Substitutions in a nanobody modelled against a DUF6265 protein

The target is a DUF6265 domain-containing protein from Bacteroidota, and the sequence used here may represent just one domain of it.

Target sequence: MTKLLITLFILVQIFTACNKSAEKDSDTRSQQTVITFSWLNGQWYMPEKDGTVTEEWKQINDSLMEGKSDFVKGDSVIPFETIRIFRKDTLFYYEAKAASQNNEQPVAFTLTSFSDTGFVAENPQHDFPKRISYTLVNKDSIHAFIDGGPQQPGKKADFYYSRKK

The site is built mostly from β-strands, with a few adjoining loops, and it mixes aromatic and aliphatic side chains with charged ones. The binder is a nanobody (VHH) of 120 residues.

Starting nanobody: DVQLVESGGGLVQPGGSLRLSCAASGDIFIIYEMGWYRQAPGKQRELVATITNSGSTDYADSVKGRFTISRDNAKNTVYLQMNSLRPEDTAVYYCNARRGGKASGGRDYWGQGTLVTVSS

Modelled complex:
């Protein structure tokens, strides 16, 4: 009798936790607010052999964050991308525009998952990458990656950023 | 997309000189880091030299002091001046252009290559 009651009590608690997680995920659809990814705001850097990759992120309003990625070598700044994270209807998008005079069309990726610590953005129609992922490792560290999704498992790159003071 | 066409390869005696050119088209040249790579028979492709849009350069140890990379942004062209050539410099030389950014894939673009043979 006592062992059965303990087992039943544990199972009930596990089911309650799972349900709460599911309810939290479904609640994000009802809000007009961009999940701000407040952890992303600020300046980030990743040292490379010949310079430093930087990303700067700002919350612009409830529906928009803007990002900018550059490569810095000495006094030279080489622009890489500008990025927008925005809400349209019930979906969120990661939209990047490469620094280019020709074909300045942005590429949009749909956020397929997100939380307080990260997001995944996908575009199956894009040649490469098809997937972009950001994960907050701790308050001062981000791991991002790009890949070709399940159909291109050998095409991957990782990016490790530190927060700038 | 950027398209790259190398020229200037050929046969040269040890101690000689050769100048490679790489003409770029199809996109904004100035946003690319440009480079030269080489692949000898039976070896992996290796970096020779790179140059940023602002003119900062880097070289493989094996070519420092002998090779000079330069770029002419007005002509959308990158050059490799190769001096004091040695038989071990024999390879197919490839032009490379790299555009950074996660949505662009950090994508490399390559030319078809030009053969350099250093032999008596």
């Amino acid at each position: 009798m006592t062992k059965l009651l303990i087992t039943l009590f544990i199972l009930v608690q596990i089911f309650t936790a799972c349900n709460k997680s599911a309810e939290k995920d479904s609640d994000t659809r009802s809000q007009q607010t961009v999940i701000t990814f407040s952890w992303l705001n600020g300046q980030w850097y990743m040292p490379e052999k010949d310079g430093t990759v930087t990303e700067e992120w700002k919350q612009i309003n409830d529906s928009l964050m803007e990002g900018k990625s550059d490569f810095v070598k000495g006094d030279s700044v080489i622009p890489f991308e500008t990025i927008r994270i925005f809400r349209k209807d019930t979906l969120f998008y990661y939209e990047a525009k490469a620094a280019s005079q020709n074909n300045e069309q942005p590429v949009a990726f749909t956020l397929t998952s997100f939380s307080d610590t990260g997001f995944v953005a996908e575009n199956p129609q894009h040649d490469f990458p098809k997937r972009i992922s950001y994960t907050l490792v701790n308050k001062d560290s981000i791991h991002a990656f790009i890949d070709g999704g399940p159909q291109q498992p050998g095409k991957k790159a990782d990016f490790y950023y530190s927060r700038k003071k | 997309d950027v398209q790259l066409v190398e020229s200037g390869g050929g046969l040269v005696q040890p101690g000689g000189s050769l100048r490679l050119s790489c003409a770029a088209s199809g996109d904004i040249f100035i946003i690319y880091e440009m480079g030269w790579y080489r692949q000898a028979p039976g070896k992996q492709r290796e970096l020779v030299a790179t140059i940023t849009n602002s003119g900062s350069t880097d070289y493989a140890d094996s070519v420092k002091g002998r090779f000079t990379i330069s770029r002419d942004n007005a002509k959308n062209t990158v050059y490799l001046q190769m001096n004091s050539l040695r038989p071990e410099d024999t390879a197919v030389y490839y032009c490379n252009a790299r555009r950074g950014g996660k949505a662009s894939g950090g994508r490399d673009y390559w030319g078809q290559g030009t053969l350099v043979t250093v032999s008596s």

Residues are numbered sequentially along each chain, without an antibody numbering scheme. Nothing here rests on measurement: every structure and every outcome is a prediction. Each candidate is built on and compared with the template, the best design up to that point. The first template is the starting nanobody, which has no reliably modelled position on the target.

1. K102E+A103H+G105P ranks worse than the template. All three substitutions lie in CDR3, where they reverse a charge, add an imidazole ring and restrict the backbone with a proline. Neither design docks convincingly, so there are no contacts to explain the decline, and the starting sequence is kept.

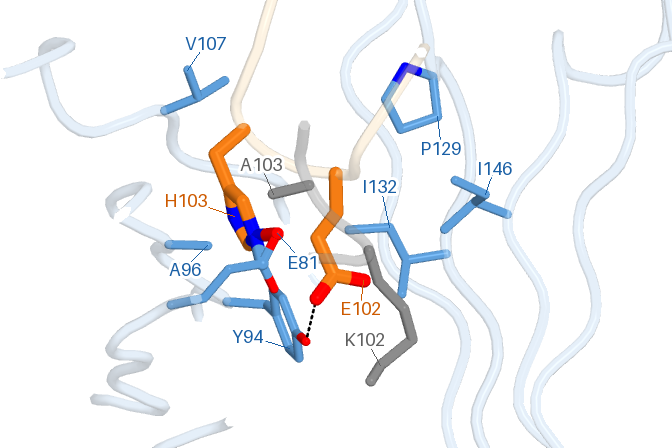
K102E and A103H with target residues including Glu81, Tyr94 and Ile132, showing old side chains in gray, new ones in orange and the target's in blue. The close-ups each come from a single predicted structure, whose polar contacts are dashed; the text goes by what most predictions agree on, which may be fewer bonds.

2. I28N+G101Y+G105W leaves the ranking essentially unchanged. CDR1 trades a hydrophobic residue for a polar one, and two CDR3 glycines become large aromatics. The added bulk does not settle the nanobody into a dependable pose, and the template stays.

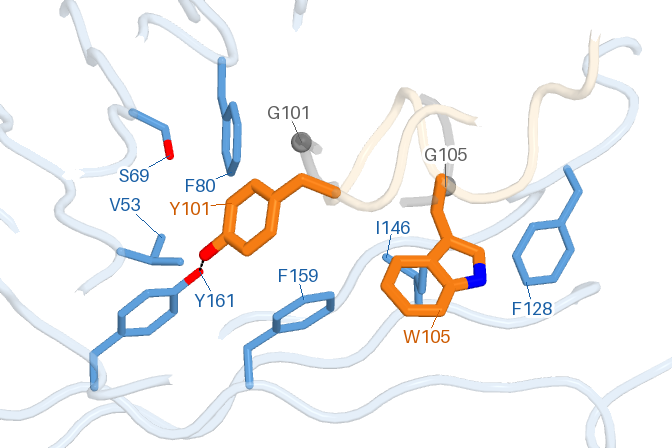
G101Y and G105W with target residues including Phe80, Phe128, Ile146 and Phe159.

3. F29R+T52Q+R107M is predicted to improve binding. A credible pose now emerges. In CDR1, Arg29 forms a salt bridge with the target's Glu104, while Gln52 in CDR2 lightly brushes the target's Asp50, Phe71 and Lys73. Met107 in CDR3 lies against the target's Phe128 and Lys155, where a neutral, flexible side chain plausibly fits better than an arginine beside a lysine. The gain cannot be divided among the substitutions, and all three pass into the new template.

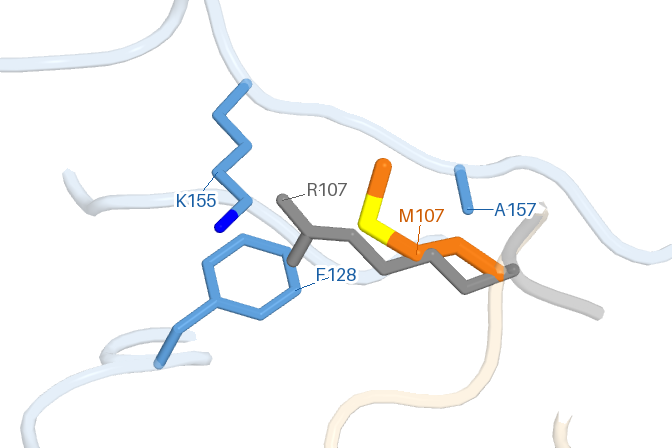
R107M with target Phe128, Lys155 and Ala157, the old binder superposed on the new pose.

4. R29T+I30V+G101L ranks far worse. The pose is no longer trustworthy. Threonine cannot reproduce the salt bridge from Arg29 to the target's Glu104. The other two positions made only slight contact, Ile30 with target Pro79, Phe80 and Ala99, and Gly101 with target Phe80, Glu81 and Phe159. Losing the charge or crowding the glycine's position could each do harm, but this candidate cannot separate them, and it is set aside.

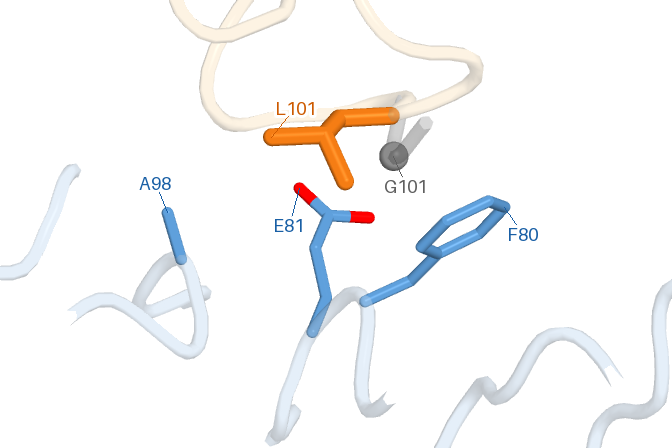
G101L with target Phe80, Glu81 and Ala98.

5. I30L+Y32Q+G101N is predicted to impair binding severely. Again the model cannot place the nanobody with confidence. The template's Tyr32, in CDR1, rests on a hydrophobic patch of target Phe71, Ile78 and Phe80, which glutamine is poorly equipped to cover. Both this candidate and the previous one also alter Ile30 and Gly101, so either position may contribute to the two large losses. The template is retained.

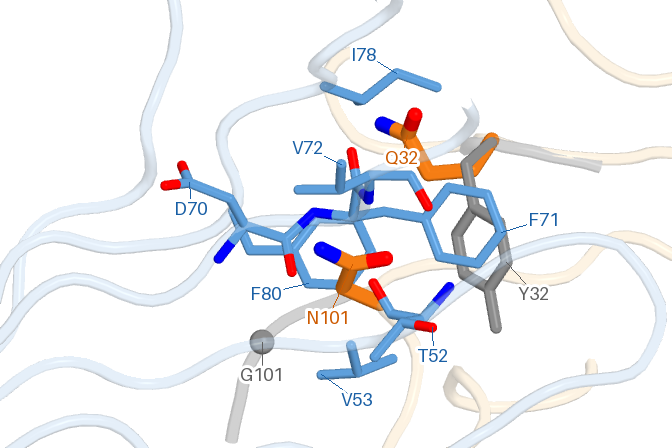
Y32Q and G101N with target residues including Phe71, Ile78 and Phe80, the variant superposed on the earlier design's pose.

6. Y32H+S56A+D58N is inferior by the score. It has no dependable pose and is dropped. Histidine offers a smaller, more polar ring to the patch that Tyr32 covered, and in CDR2 alanine lacks the hydroxyl with which Ser56 hydrogen-bonded to the target's Lys73. Neutralizing Asp58 should relieve its repulsion from the target's Asp50, but any such benefit is outweighed in this combination.

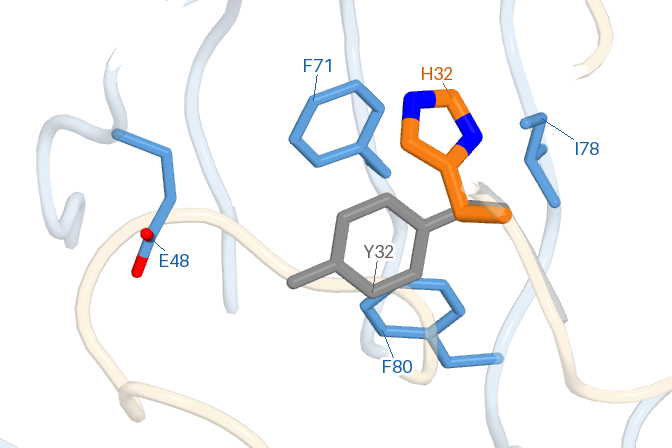
Y32H with target Glu48, Phe71, Ile78 and Phe80, the variant superposed on the earlier design's pose.

7. G105S ranks worse. Gly105 in CDR3 grazes the target's Phe128, Pro129 and Ile146, and serine keeps only the first two contacts. Further away, Arg29 loses its salt bridge, Tyr32 leaves the target's Ile78, and the binder's Asp27 comes close to the like-charged target Glu104. Some changes look favorable, including Ser54 packing against target Lys73, but they evidently do not compensate. The loop may need glycine's small size or backbone freedom here, and Gly105 stays.

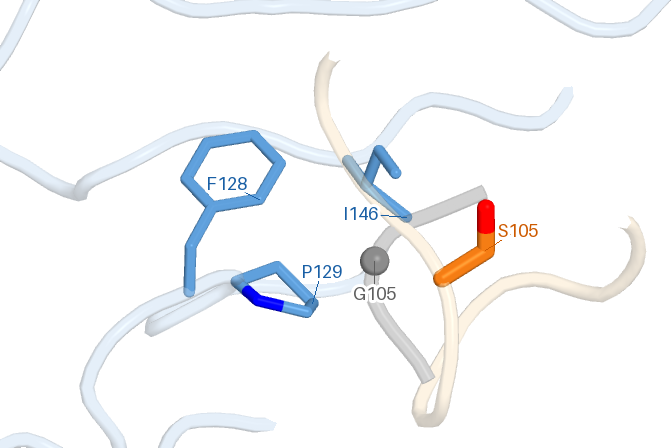
G105S with target Phe128, Pro129 and Ile146.

8. With G101M+K102M+S104N, predicted binding is impaired. No reliable pose survives these CDR3 changes. In the template, Lys102 forms a salt bridge with target Glu55 and hydrogen bonds with target Tyr134 and Tyr161, while packing against Tyr134, Ile146 and Phe159. Methionine can mimic lysine's hydrocarbon stem but not its charged tip. The binder's Lys102 and Ser104 also both hydrogen-bond to target Glu81. Disrupting this network is a likely cause, though Gly101 changes too, and the template is unchanged.

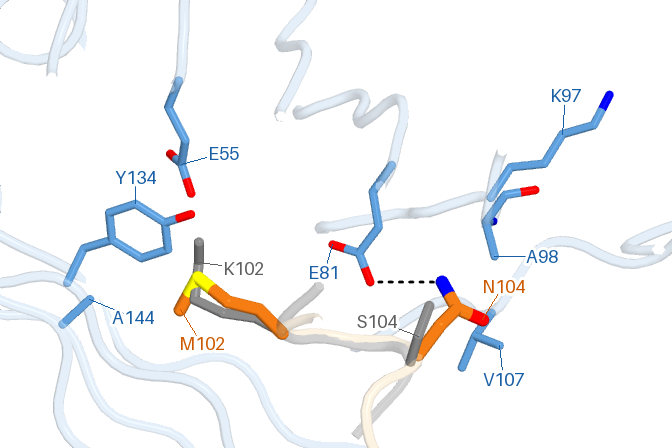
K102M and S104N with target residues including Glu55, Glu81, Tyr134 and Ala144.

9. Y32H, now on its own, ranks below the template. Where tyrosine covered target Phe71, Ile78 and Phe80, histidine lies against target Ala99 and Ser100. The Arg29 salt bridge disappears as well, and a new hydrogen bond from the binder's Tyr37 to target Asp50 does not make up the difference. This suggests that the larger, more hydrophobic ring helps seat CDR1, and that Y32H contributed to the decline in candidate 6. Tyr32 is kept.

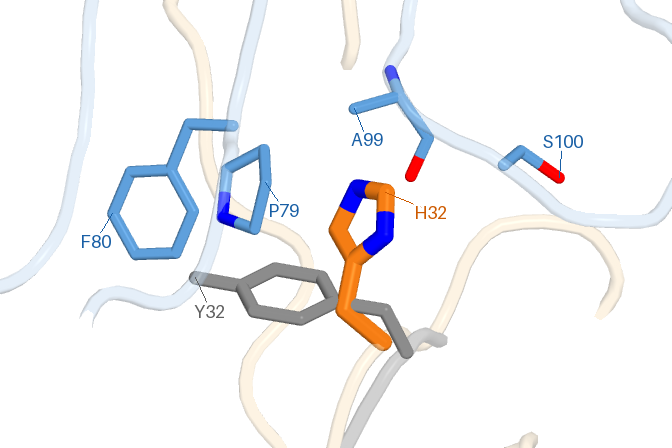
Y32H with target Pro79, Phe80, Ala99 and Ser100, the old binder superposed on the new pose.

10. I28T is superior by the score. Neither isoleucine nor threonine makes a persistent target contact from this CDR1 position. Elsewhere, the binder's Asp1 gains a backbone hydrogen bond with target Asp127, while its Arg98 approaches the like-charged target Lys73. These contacts offer no clear explanation, and the effect may be indirect, through the shape of the loop. Thr28 joins the template.

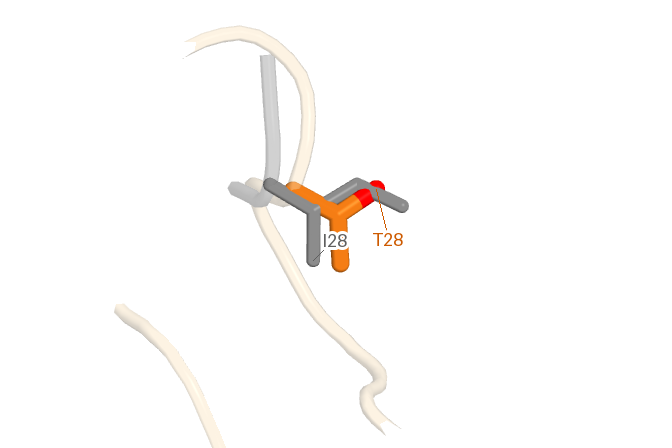
I28T, with the old binder superposed on the new pose and no target residue near enough to draw.

11. E33R ranks better. Glu33 in CDR1 paired with the target's Lys73 but also sat close to the target's Asp50, acid against acid. Arginine forms salt bridges with both target Glu48 and Asp50 and packs against the latter. Around it, Tyr32 gains a hydrogen bond to target Glu48, Gln52 gains one to the backbone of target Asp50, and Ile30 settles onto target Phe80. The binder's Arg98 gives up its own bridge to Asp50 and moves away from Lys73, and the Asp1 hydrogen bond is lost. The charge reversal appears to suit this acidic edge of the site, and it is carried forward.

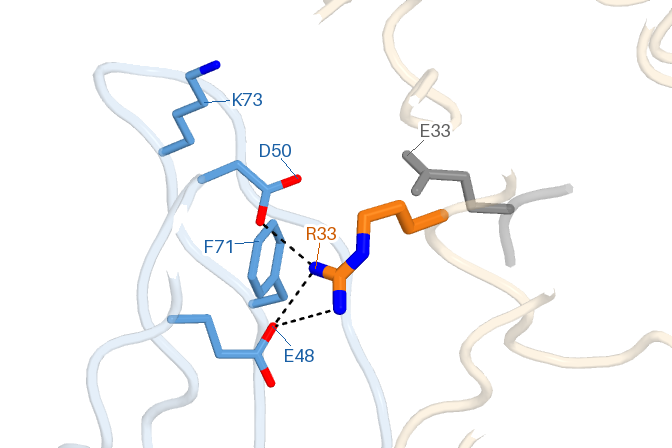
E33R with target Glu48, Asp50, Phe71 and Lys73.

12. R33V ranks about level with the template. Valine makes no lasting target contact, so both salt bridges from position 33 go, along with a hydrogen bond from Gln52 to target Asp50. The binder's Arg98, however, now pairs with target Glu48. The previous gain may therefore owe more to removing glutamate than to adding arginine, or Arg98 may be standing in for the missing charge. With no advantage to valine, Arg33 remains.

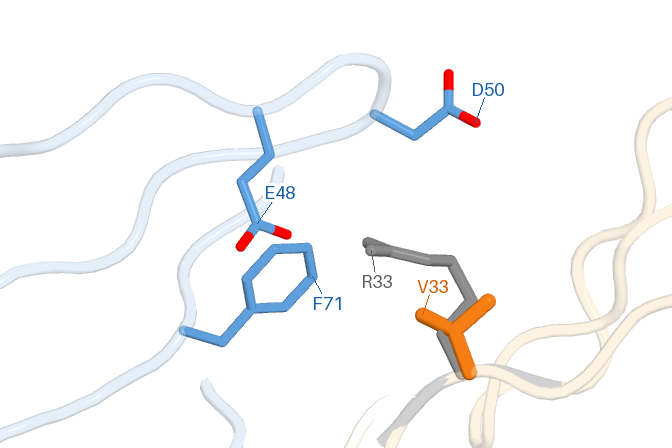
R33V with target Glu48, Asp50 and Phe71.

13. S56T makes no appreciable difference to predicted binding. Serine's hydrogen bond to the target's Lys73 gives way to a glancing contact from threonine. That bond seems to contribute little, and the template keeps Ser56.

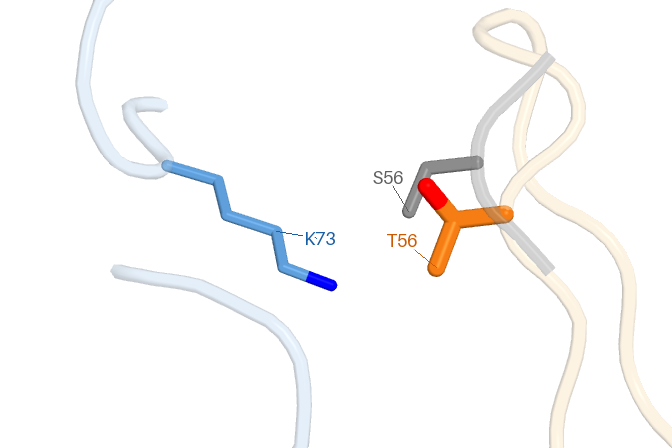
S56T with target Lys73.

14. R98L is predicted to impair binding. Arg98, near the start of CDR3, only skims target Glu48 and Phe159, and leucine retains just the first contact. Arg33 loses its salt bridge to Glu48, although Arg29 gains packing against target Ala98. The binder's Arg98 probably does more than its direct contacts suggest, either by supplying positive charge near the target's acids or by supporting neighboring side chains. It stays in the template.

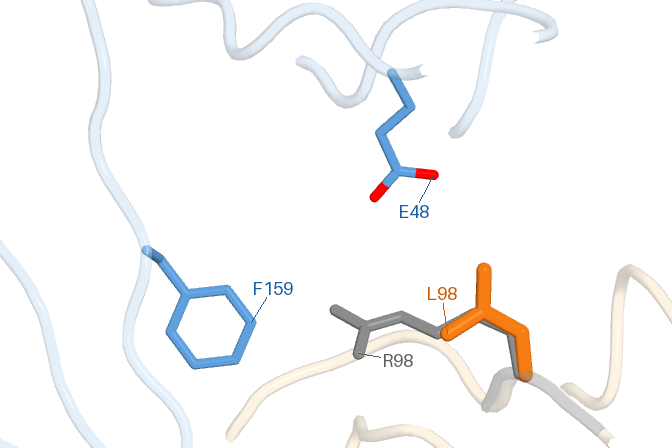
R98L with target Glu48 and Phe159.

15. G106P is far inferior by the score. Gly106 in CDR3 lies lightly against target Ile146, Ala157 and Phe159, whereas proline only just reaches target Phe128, and the nanobody shifts on the site. Arg29 loses target Glu104, and Ile30 loses target Phe80 and Ala98. New contacts from the binder's Asp27 and Asn53 do not offset this. Proline's ring probably forbids a backbone shape that CDR3 needs, and the substitution is not adopted.

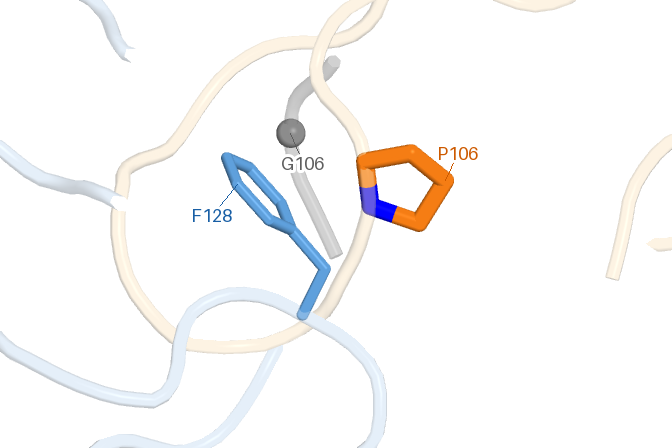
G106P with target Phe128, the old binder superposed on the new pose.

The best design overall is candidate 11, which carries I28T+F29R+E33R+T52Q+R107M. It ranks far better than the starting nanobody, and its interface is predicted with confidence.

Final nanobody: DVQLVESGGGLVQPGGSLRLSCAASGDTRIIYRMGWYRQAPGKQRELVATIQNSGSTDYADSVKGRFTISRDNAKNTVYLQMNSLRPEDTAVYYCNARRGGKASGGMDYWGQGTLVTVSS

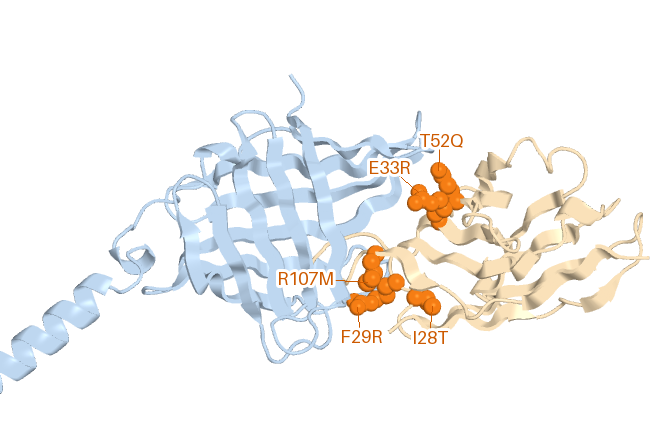
The whole final complex, with the target in pale blue, the binder in pale orange and side chains that differ from the start as orange spheres.

For this target, the predictions favor an interface carried by CDR1 and CDR3. In CDR1, that means tyrosine at 32 over target Phe71, Ile78 and Phe80, and an arginine or valine at 33 rather than an acid facing target Glu48 and Asp50. Threonine is preferred to isoleucine at 28, for no evident reason of contact. The modelled interface also uses Arg29 against target Glu104 and Ile30 against target Phe80 and Ala98, though neither was tested alone.

In CDR3, the models favor keeping Lys102, whose charge reaches target Glu55 and whose stem lies among hydrophobic side chains. Ala103 and Ser104 hydrogen-bond to target Glu81, and Met107 covers target Phe128 and Lys155. These assignments rest on contacts and combined substitutions, whereas the preference for arginine over leucine at 98 is shown directly. At the rim, Gln52 hydrogen-bonds to target Asp50, framework Leu47 packs against target Lys49, and position 56 accepts serine or threonine.

The predictions argue against smaller polar replacements for Tyr32 and against replacing the glycines at 105 and 106, above all with proline at 106. Gly101 is also best left alone, although it was only ever changed alongside other residues.